# Mutating an antibody against a TfoX domain

A phenylalanine in one of the target's loops sat among side chains from both antibody chains in the starting model. The target was a TfoX N-terminal domain-containing protein from an unclassified Armatimonadota bacterium, and the binder was an antibody Fv.

Target sequence: MPNDKAQIEAWMAQMNAHTPVRTRAMFGGHGFYAGDIFFALADDNHLYFKVDDSNRADFESHGMEPFVPWPGAAPMGYYPLPTAILNDPEELGVWMDAAIAVAEANKKPARPRKKKA

Starting antibody: VH: EVQLVESGGGVVQPGRSLRLSCAASGFTSSYYFDHWVRQAPGKGLEWVAVIISSTGDKYYADSVKGRFTISRDNSKSTLYLQMNNLRAEDTAVYYCARLDFTGGEIDFPSFAQLDYWGQGTLVTVSS VL: QSVLTQPPSVSAAPGQKVTISCSGSSSNIGGGYVSWYQQLPGTAPKLLIYDNNQRSSGIPDRFSGSKSGTSATLGITGLQTGDEADYYCGTTDSSLDAIVFGGGTKLTVL

Folding the sequences together gives this model.
């Protein structure tokens, strides 16, 4: 679903207060990048950060569950950012740095592809 | 074996309508982007439209907005392109193509990746 | 007129190397991942390179891709006569909310 433009602008302002972030819109969604590192996404006016084993406990301790893009799909490596963290500039910076590090460490060349069955 | 097969091409007069179909088989993912891409004789590739499987959201190239409608019938695993008010410049081979998200990863920079292509169907708009 | 710019043609002898350039802008190549497609005469396009530099399944390692800034490059070494084809770059364009392609490059192996 499309994101509200004013909401995207607000998140961009909050994140850019910590480190340079750019956003890229495509087909109704938004990706967020530190340099070339895709560390966060927005869908249907919800902001999600990249997660792996190194930072998952932080999100789970706030009751967050992984992003599932449609019913029955495997959970993705993104969790909703807790509102309490978003509204705390120092904590937001810490969680951004962790998500950027996760995304940088787990940047893979490709998703598995099925060619010729 | 995965496969995309287009049909419905033919010769039509300007101002008329035509509906193209693309039958998909062998795919297991329920999250994918289905596209139409066309190629005028002797020319390059031109993206036409996309439909997103999960939301049904649709996007069009400016050259076809208001005249073409992309759609799916999920019960038939079939993609459609309804082409209205056809013009000579719509003459092309029309390909369906799919970006298939096996493994569930989403990355916005990858949304232009067209993993699978059909063999195309020719539409000729001629008076 | 294509949004991405490619040379109309390139040529080299069998066994040689060629590169094919693809130039765009910050709204397309600069922010997105580049794919390359091979179209052999009389056939549908086939995905060759994805995510800037990843080979599709079954594509030999003499095909390579790279991206720098708003430009991308397809490299082909050890040219064979079977490599004669049209080659297209493609990516997303965030300002157009669309997929865009280069105009295509005809490779001739002499």
């Amino acid at each position: 679903m499309p994101n509200d433009k004013a909401q995207i602008e607000a998140w961009m302002a909050q994140m850019n207060a910590h480190t340079p972030v750019r956003t890229r819109a495509m087909f109704g969604g938004h990706g967020f990048y530190a340099g070339d590192i895709f560390f966060a996404l927005a869908d249907d006016n919800h902001l999600y950060f990249k997660v792996d084993d190194s930072n998952r406990a932080d999100f789970e301790s706030h009751g967050m569950e992984p992003f599932v893009p449609w019913p029955g799909a495997a959970p993705m490596g993104y969790y909703p950012l807790p509102t309490a963290i978003l509204n705390d500039p120092e904590e937001l910076g810490v969680w951004m740095d962790a998500a950027i590090a996760v995304a940088e460490a787990n940047k893979k060349p490709a998703r598995p592809r099925k060619k010729k069955a | 074996e995965v496969q995309l097969v287009e049909s419905g091409g033919g010769v039509v007069q300007p101002g008329r309508s035509l509906r193209l179909s693309c039958a998909a088989s062998g795919f297991t993912s329920s999250y994918y982007f289905d596209h139409w891409v066309r190629q005028a004789p002797g020319k390059g590739l031109e993206w036409v439209a996309v439909i997103i499987s999960s939301t049904g959201d649709k996007y069009y190239a400016d050259s076809v907005k208001g005249r073409f409608t992309i759609s799916r019938d999920n019960s038939k695993s079939t993609l459609y392109l309804q082409m209205n008010n056809l013009r000579a410049e719509d003459t092309a081979v029309y390909y369906c193509a799919r970006l298939d998200f096996t493994g569930g990863e989403i990355d916005f920079p990858s949304f232009a990746q067209l993993d699978y292509w059909g063999q195309g169907t020719l539409v000729t708009v001629s008076s | 007129q294509s949004v991405l710019t490619q040379p109309p043609s390139v040529s080299a002898a069998p066994g040689q190397k060629v590169t094919i350039s693809c130039s765009g802008s910050s709204s397309n190549i600069g922010g997105g991942y580049v794919s390359w497609y091979q179209q052999l005469p009389g056939t549908a396009p086939k995905l060759l390179i994805y995510d800037n530099n990843q080979r599709s399944s079954g594509i030999p390692d003499r095909f390579s891709g790279s991206k720098s800034g708003t430009s991308a490059t397809l490299g082909i070494t050890g040219l064979q006569t079977g490599d004669e084809a049209d080659y297209y770059c493609g990516t997303t364009d965030s300002s157009l909310d669309a997929i865009v392609f280069g105009g295509g490059t005809k490779l001739t192996v002499l």

That phenylalanine was target F27. Nearby, the light chain hydrogen-bonded to target R24, while CDR-H3 lay against target Y33, F38 and M76. Numbering runs sequentially along each chain, not by an antibody scheme.

All structures and binding changes here were computed, not measured. Each variant was built on, and compared with, the best design so far, called the working design.

## 1. Heavy-chain T28I

The predicted outcome of heavy-chain T28I was no real change in binding. Neither threonine nor isoleucine made steady contact with the target from this CDR-H1 position, so the extra hydrophobic surface apparently went unused.

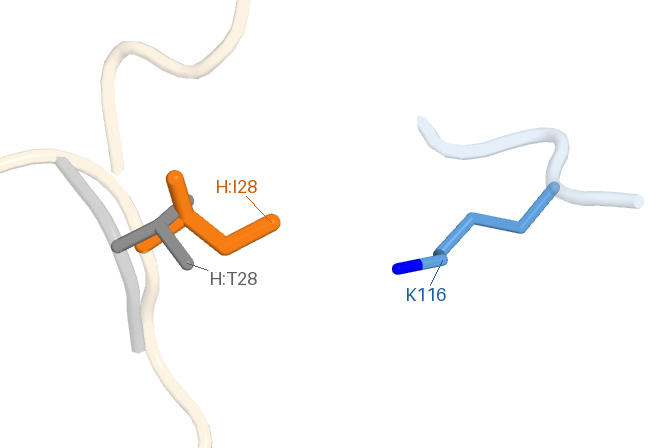
Heavy-chain T28I and target K116, with the old binder laid onto the new pose, the old side chain gray, the new one orange and the target blue. Each close-up shows one of several predicted models, with close polar atoms joined by dashes; the text follows the consensus of the predictions, so the two can differ.

## 2. Heavy-chain S30R and light-chain S57V

With heavy-chain S30R and light-chain S57V, the modelled complex was about as stable as before. Arginine rested on target W70 just as serine had. In CDR-L2, valine exchanged a glancing contact with target K115 for packing against R113. Neither mutation was kept.

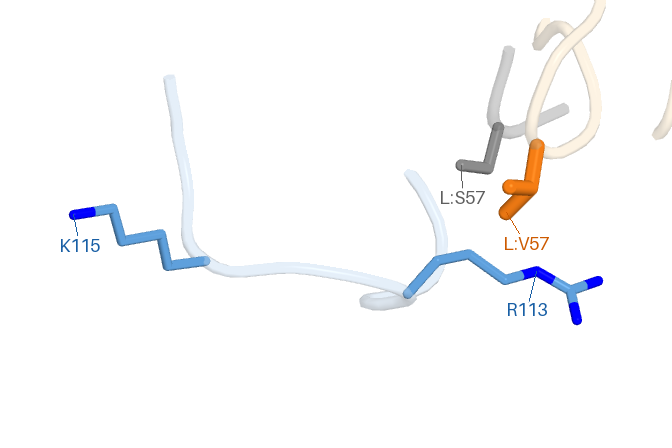
Light-chain S57V with target R113 and K115.

## 3. Heavy-chain S30N, F108Y and F111L

As I read the prediction, heavy-chain S30N, F108Y and F111L together were a non-event for binding. Asparagine stayed on target W70. In CDR-H3, tyrosine kept the old ring's contacts with target G29, H30, G31 and F38 and also reached L41, while the smaller leucine held M26 but lost F27. Gains and losses may have cancelled, and the set was dropped.

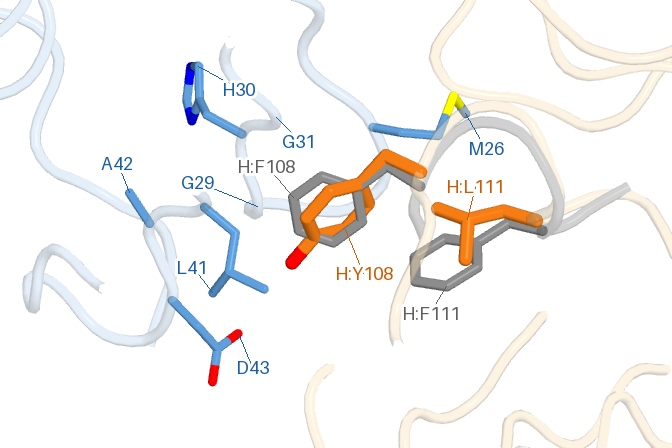
Heavy-chain F108Y and F111L with target M26, G29, H30, G31 and L41.

## 4. Light-chain S57P

Light-chain S57P produced no real change in computed binding. Serine had only grazed target K115. Proline lay against target R113, but light-chain Y50 lost its own hold there, so one contact seemed merely to replace another. Serine stayed.

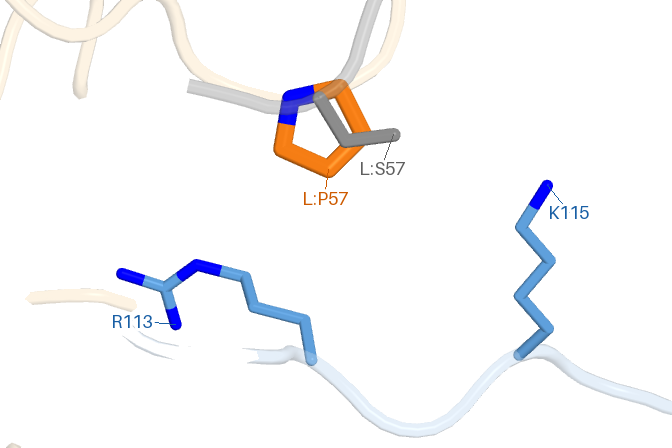
Light-chain S57P with target R113 and K115.

## 5. Heavy-chain I106F and F111L, light-chain T92S

Once the binder acquired heavy-chain I106F and F111L plus light-chain T92S, the predicted complex was more stable. In CDR-H3, isoleucine had touched only target M76, whereas phenylalanine also reached L41 and Y78 and made a backbone hydrogen bond to Y78. Leucine again kept target M26 without F27, and serine preserved threonine's contacts with R24 and M26. Heavy-chain D115 and Y116 also settled against target K115.

A larger ring covering hydrophobic surface was a plausible explanation, but no mutation was tested alone. All three entered the working design.

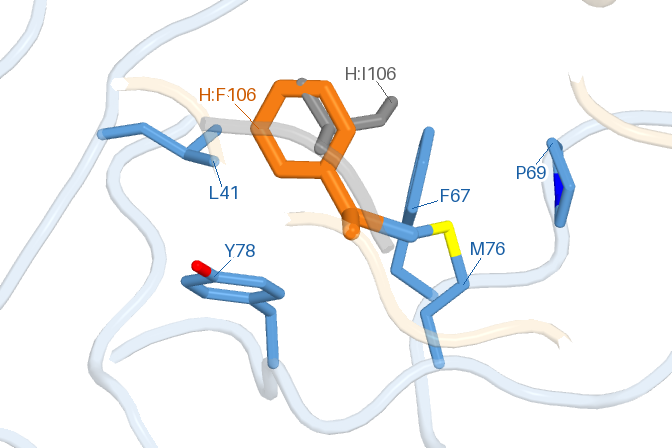
Heavy-chain I106F with target L41, M76 and Y78.

## 6. Heavy-chain P109R

By the model's account, heavy-chain P109R was a large gain for binding. This CDR-H3 proline had lain against target Y33 and F38. Arginine kept Y33 and added a salt bridge to target D36 and a hydrogen bond to its backbone, neither of which a proline side chain can make. These probably outweighed the nearby positive charge of target R22.

The pose shifted too: heavy-chain L111 reached target F27, heavy-chain S30 gained a backbone hydrogen bond to W70, and heavy-chain D115 left K115. The arginine was carried forward.

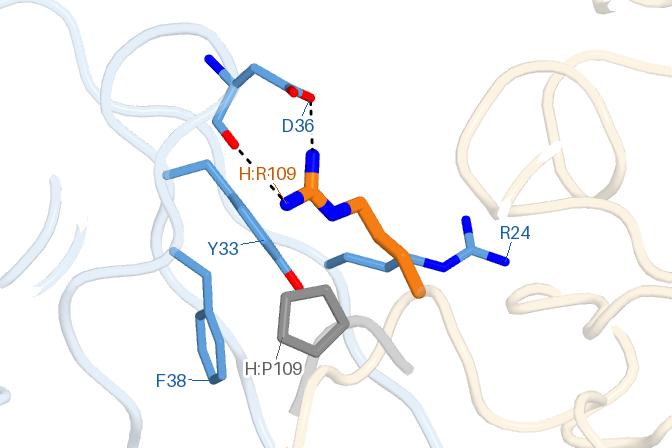
Heavy-chain P109R with target Y33, D36 and F38.

## 7. Heavy-chain V50E and light-chain G31F

The predicted outcome of heavy-chain V50E with light-chain G31F was a loss of binding. Glutamate still touched target F27, but put a charge where CDR-H2 had offered a hydrophobic valine. In CDR-L1, phenylalanine spread over target R22, R24 and Y33 but lacked glycine's backbone hydrogen bond to R24. The pose moved, and heavy-chain F33 left target F27. Either mutation could have been responsible, and both were discarded.

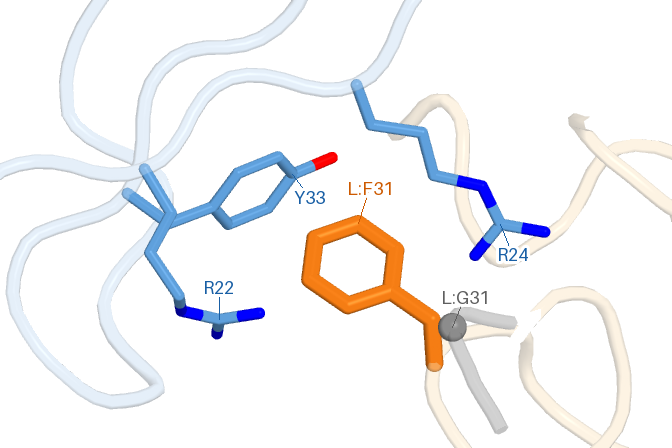
Light-chain G31F with target R22, R24 and Y33.

## 8. Light-chain S56P

With light-chain S56P, the computed complex was about as stable as before. This CDR-L2 serine had no steady partner, while proline met target R113 in a shifted pose, and heavy-chain Q113 hydrogen-bonded to target R111. The target's charged tail may be too flexible to reward such contacts. The mutation was not retained.

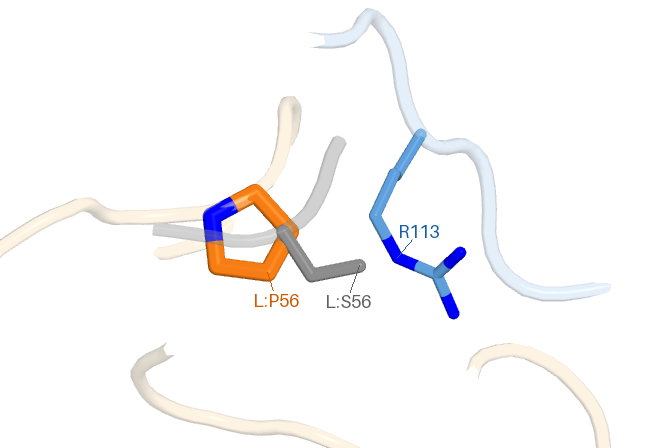
Light-chain S56P with target R113.

## 9. Heavy-chain D107N, light-chain S27Y and S92T

As modelled, heavy-chain D107N with light-chain S27Y and S92T was a loss for binding. The mutated positions largely kept their contacts: asparagine with target Y33 and F38, tyrosine with R24, and threonine with R24 and M26. However, the pose shifted, heavy-chain R109 lost its hydrogen bond to the target D36 backbone, and light-chain I99 left F27. These indirect losses may have outweighed new backbone bonds to target Y33. The variant was set aside.

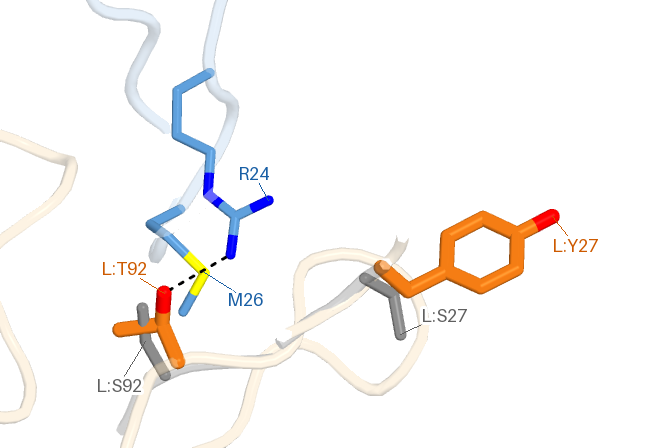
Light-chain S92T and S27Y with target R24 and M26.

## 10. Light-chain S94D

Light-chain S94D brought no real change in predicted binding. This CDR-L3 serine had only brushed target R24, A25 and M26, whereas aspartate formed a salt bridge with R24. Meanwhile the pose shifted, and heavy-chain S30 lost its hold on target W70 and A73. That, or the cost of stripping water from the charges, may have offset the bridge. Serine remained.

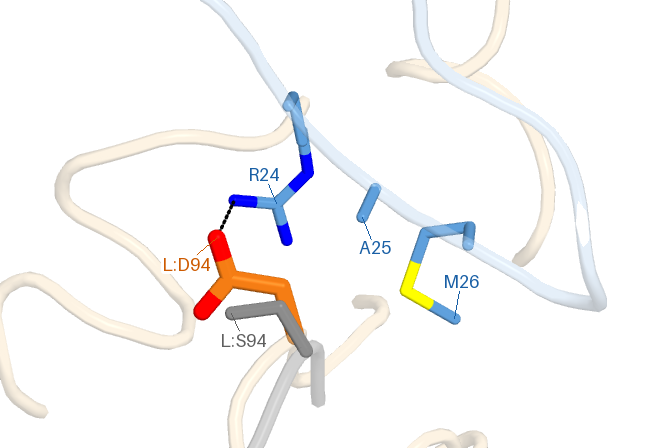
Light-chain S94D with target R24, A25 and M26.

## 11. Heavy-chain Y31M

After heavy-chain Y31M, the modelled complex was about equally stable. The CDR-H1 tyrosine had lain on target P69 and M76, and methionine lay on W70 and M76, while heavy-chain S30 lost contacts. Either side chain seemed able to cover this hydrophobic patch, and tyrosine stayed.

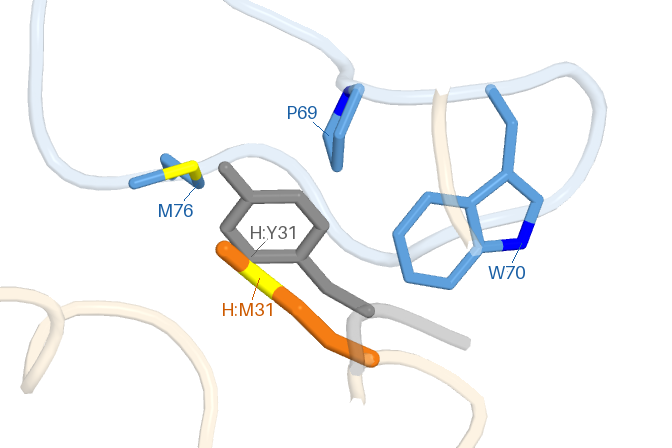
Heavy-chain Y31M with target P69, W70 and M76.

## 12. Heavy-chain R109L and light-chain S94D

On my reading of the model, heavy-chain R109L with light-chain S94D was a loss for binding. Leucine touched target R24 and Y33 and made a backbone bond to Y33, but gave up arginine's bonds to D36. Aspartate again paired with target R24. Because S94D alone had been neutral, removing the arginine was the likely cause. The working design was unchanged.

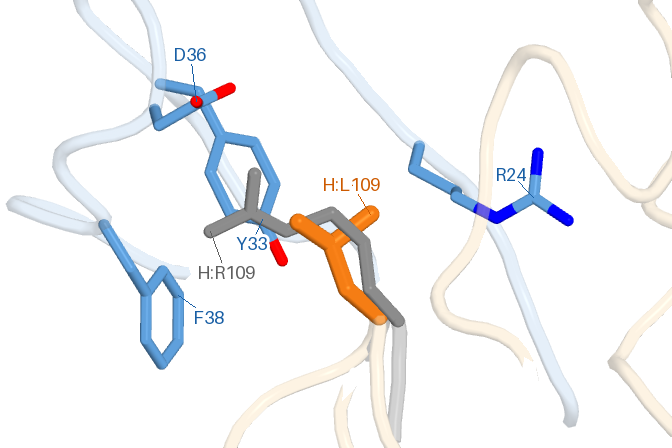
Heavy-chain R109L with target R24, Y33, D36 and F38.

## 13. Heavy-chain F106Y, light-chain Y33R and D97E

The computed outcome of heavy-chain F106Y with light-chain Y33R and D97E was a loss of binding. Phenylalanine had by now settled on target F38 and M76, and the more polar tyrosine kept only M76. In CDR-L1, arginine turned a faint contact with target D36 into a salt bridge. In CDR-L3, glutamate extended aspartate's hydrogen bonding from the target F27 backbone to G28.

The pose shifted, and the contacts did not single out a cause. None of the mutations was adopted.

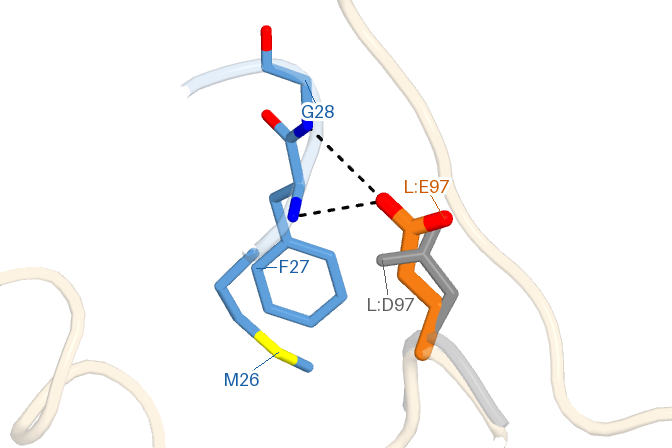
Light-chain D97E with target M26, F27 and G28.

## 14. Heavy-chain R109I, light-chain S27K and R55W

With heavy-chain R109I and light-chain S27K and R55W, the predicted complex was far less stable. Isoleucine kept target Y33 but could not bond to D36. Lysine lost serine's backbone hydrogen bond to target R24 and brought a like charge near it. Tryptophan reached target R111 from a previously idle position.

Losing D36 fitted the earlier results at heavy-chain 109, though the other mutations may have deepened the drop. All were discarded.

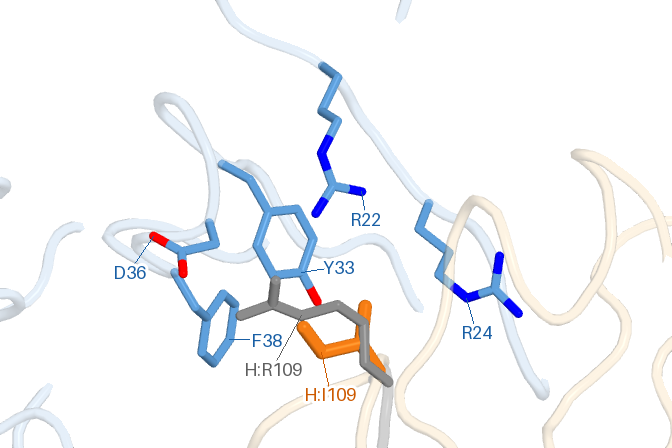
Heavy-chain R109I with target Y33, D36 and F38.

## 15. Light-chain G32D and S92W

By prediction, light-chain G32D with S92W was a large loss for binding. Aspartate made a salt bridge to target R24, which glycine had hardly touched. Tryptophan lay on target M26 and F27 but lost serine's backbone and side-chain hydrogen bonds to R24. As the pose moved, light-chain S27 also released R24, and heavy-chain L111 left F27.

The bulky ring may have crowded a spot suited to a small hydroxyl side chain, although it was not tested alone. The pair was dropped.

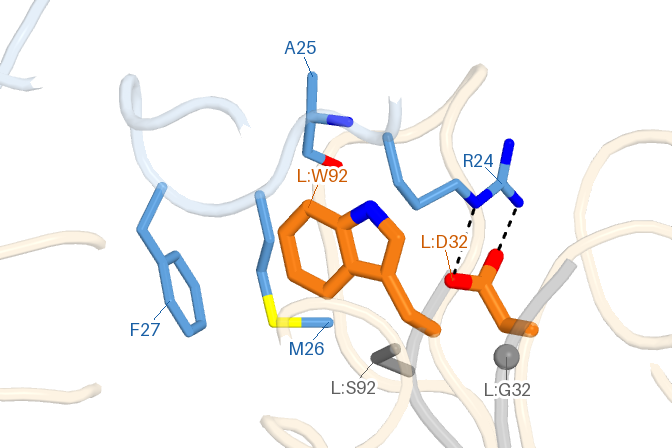
Light-chain S92W and G32D with target R24, M26 and F27.

## 16. Heavy-chain I52P and A112G

The modelled outcome of heavy-chain I52P with A112G was a gain in binding. In CDR-H2, isoleucine had only skimmed target F27, whereas proline packed against W70. Neither alanine nor glycine at the CDR-H3 position made steady contact. In the shifted pose, heavy-chain S54 hydrogen-bonded to target W70 and heavy-chain D115 formed a salt bridge with R113, while heavy-chain S30 and F33 lost contacts.

Proline restricts a backbone and glycine loosens it, so either could have reseated the loops. Both joined the working design.

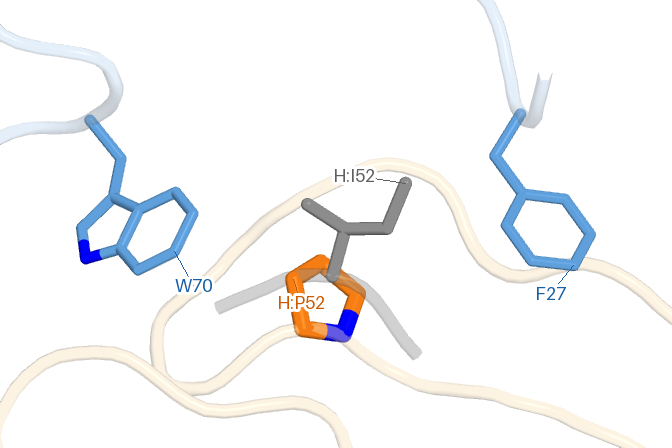
Heavy-chain I52P with target F27 and W70.

## 17. Light-chain Y50F

With light-chain Y50F, the computed complex was about as stable as before. Without its hydroxyl, this framework ring moved from target R113 to R111 and P112, and light-chain S57 met K114. The tail again seemed to accept alternative contacts, and tyrosine was kept.

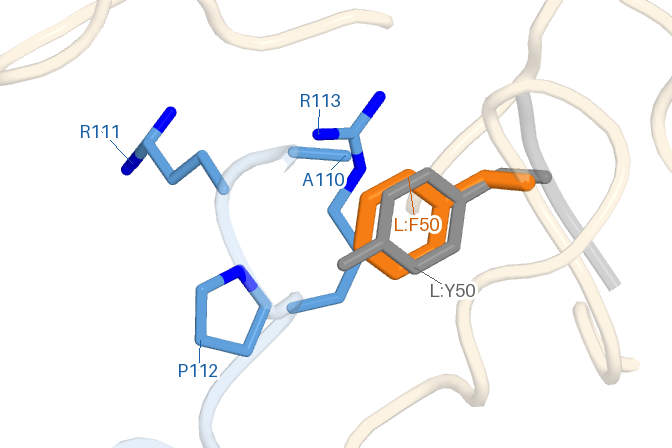
Light-chain Y50F with target R111, P112 and R113.

## What the target wants from a binder

The best design was variant 16, carrying heavy-chain I52P, I106F, P109R, F111L and A112G and light-chain T92S. It was predicted to bind far better than the start, with a confidently modelled interface.

Final antibody: VH: EVQLVESGGGVVQPGRSLRLSCAASGFTSSYYFDHWVRQAPGKGLEWVAVIPSSTGDKYYADSVKGRFTISRDNSKSTLYLQMNNLRAEDTAVYYCARLDFTGGEFDFRSLGQLDYWGQGTLVTVSS VL: QSVLTQPPSVSAAPGQKVTISCSGSSSNIGGGYVSWYQQLPGTAPKLLIYDNNQRSSGIPDRFSGSKSGTSATLGITGLQTGDEADYYCGTSDSSLDAIVFGGGTKLTVL

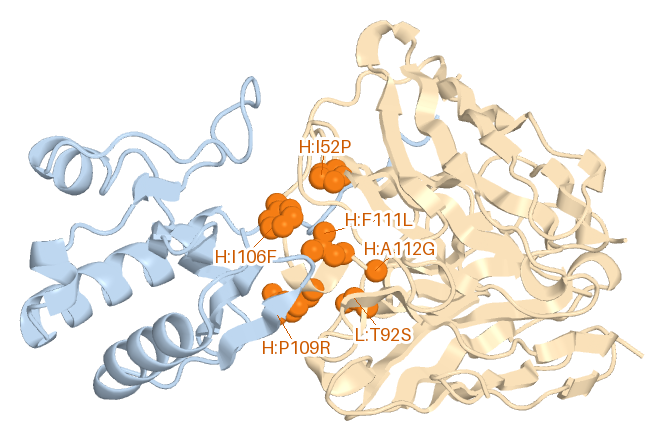
The final complex, with the target pale blue, the binder pale orange and side chains that differ from the start as orange spheres.

The predictions most clearly favored arginine at heavy-chain 109, reaching target D36. Proline there was much poorer, and variants with leucine or isoleucine also fell back. Beside it, the favored design placed phenylalanines at heavy-chain 106 and 108 over target M76, F38 and the G29–G31 stretch.

Target F27 was enclosed by largely hydrophobic side chains, heavy-chain W47, V50, Y59 and L111 and light-chain I99, while Y59 and light-chain D97 bonded to its backbone. Target R24 was held by hydrogen bonds from small residues, light-chain S27, G31 and S92. Target W70 was covered by heavy-chain Y31, P52, S53 and S54.

The predictions argued against combinations that put charge beside target F27, or bulk that displaced the hydrogen bonds to R24. New light-chain salt bridges never yielded a better variant, and extra light-chain packing on the target's basic tail made little difference by itself.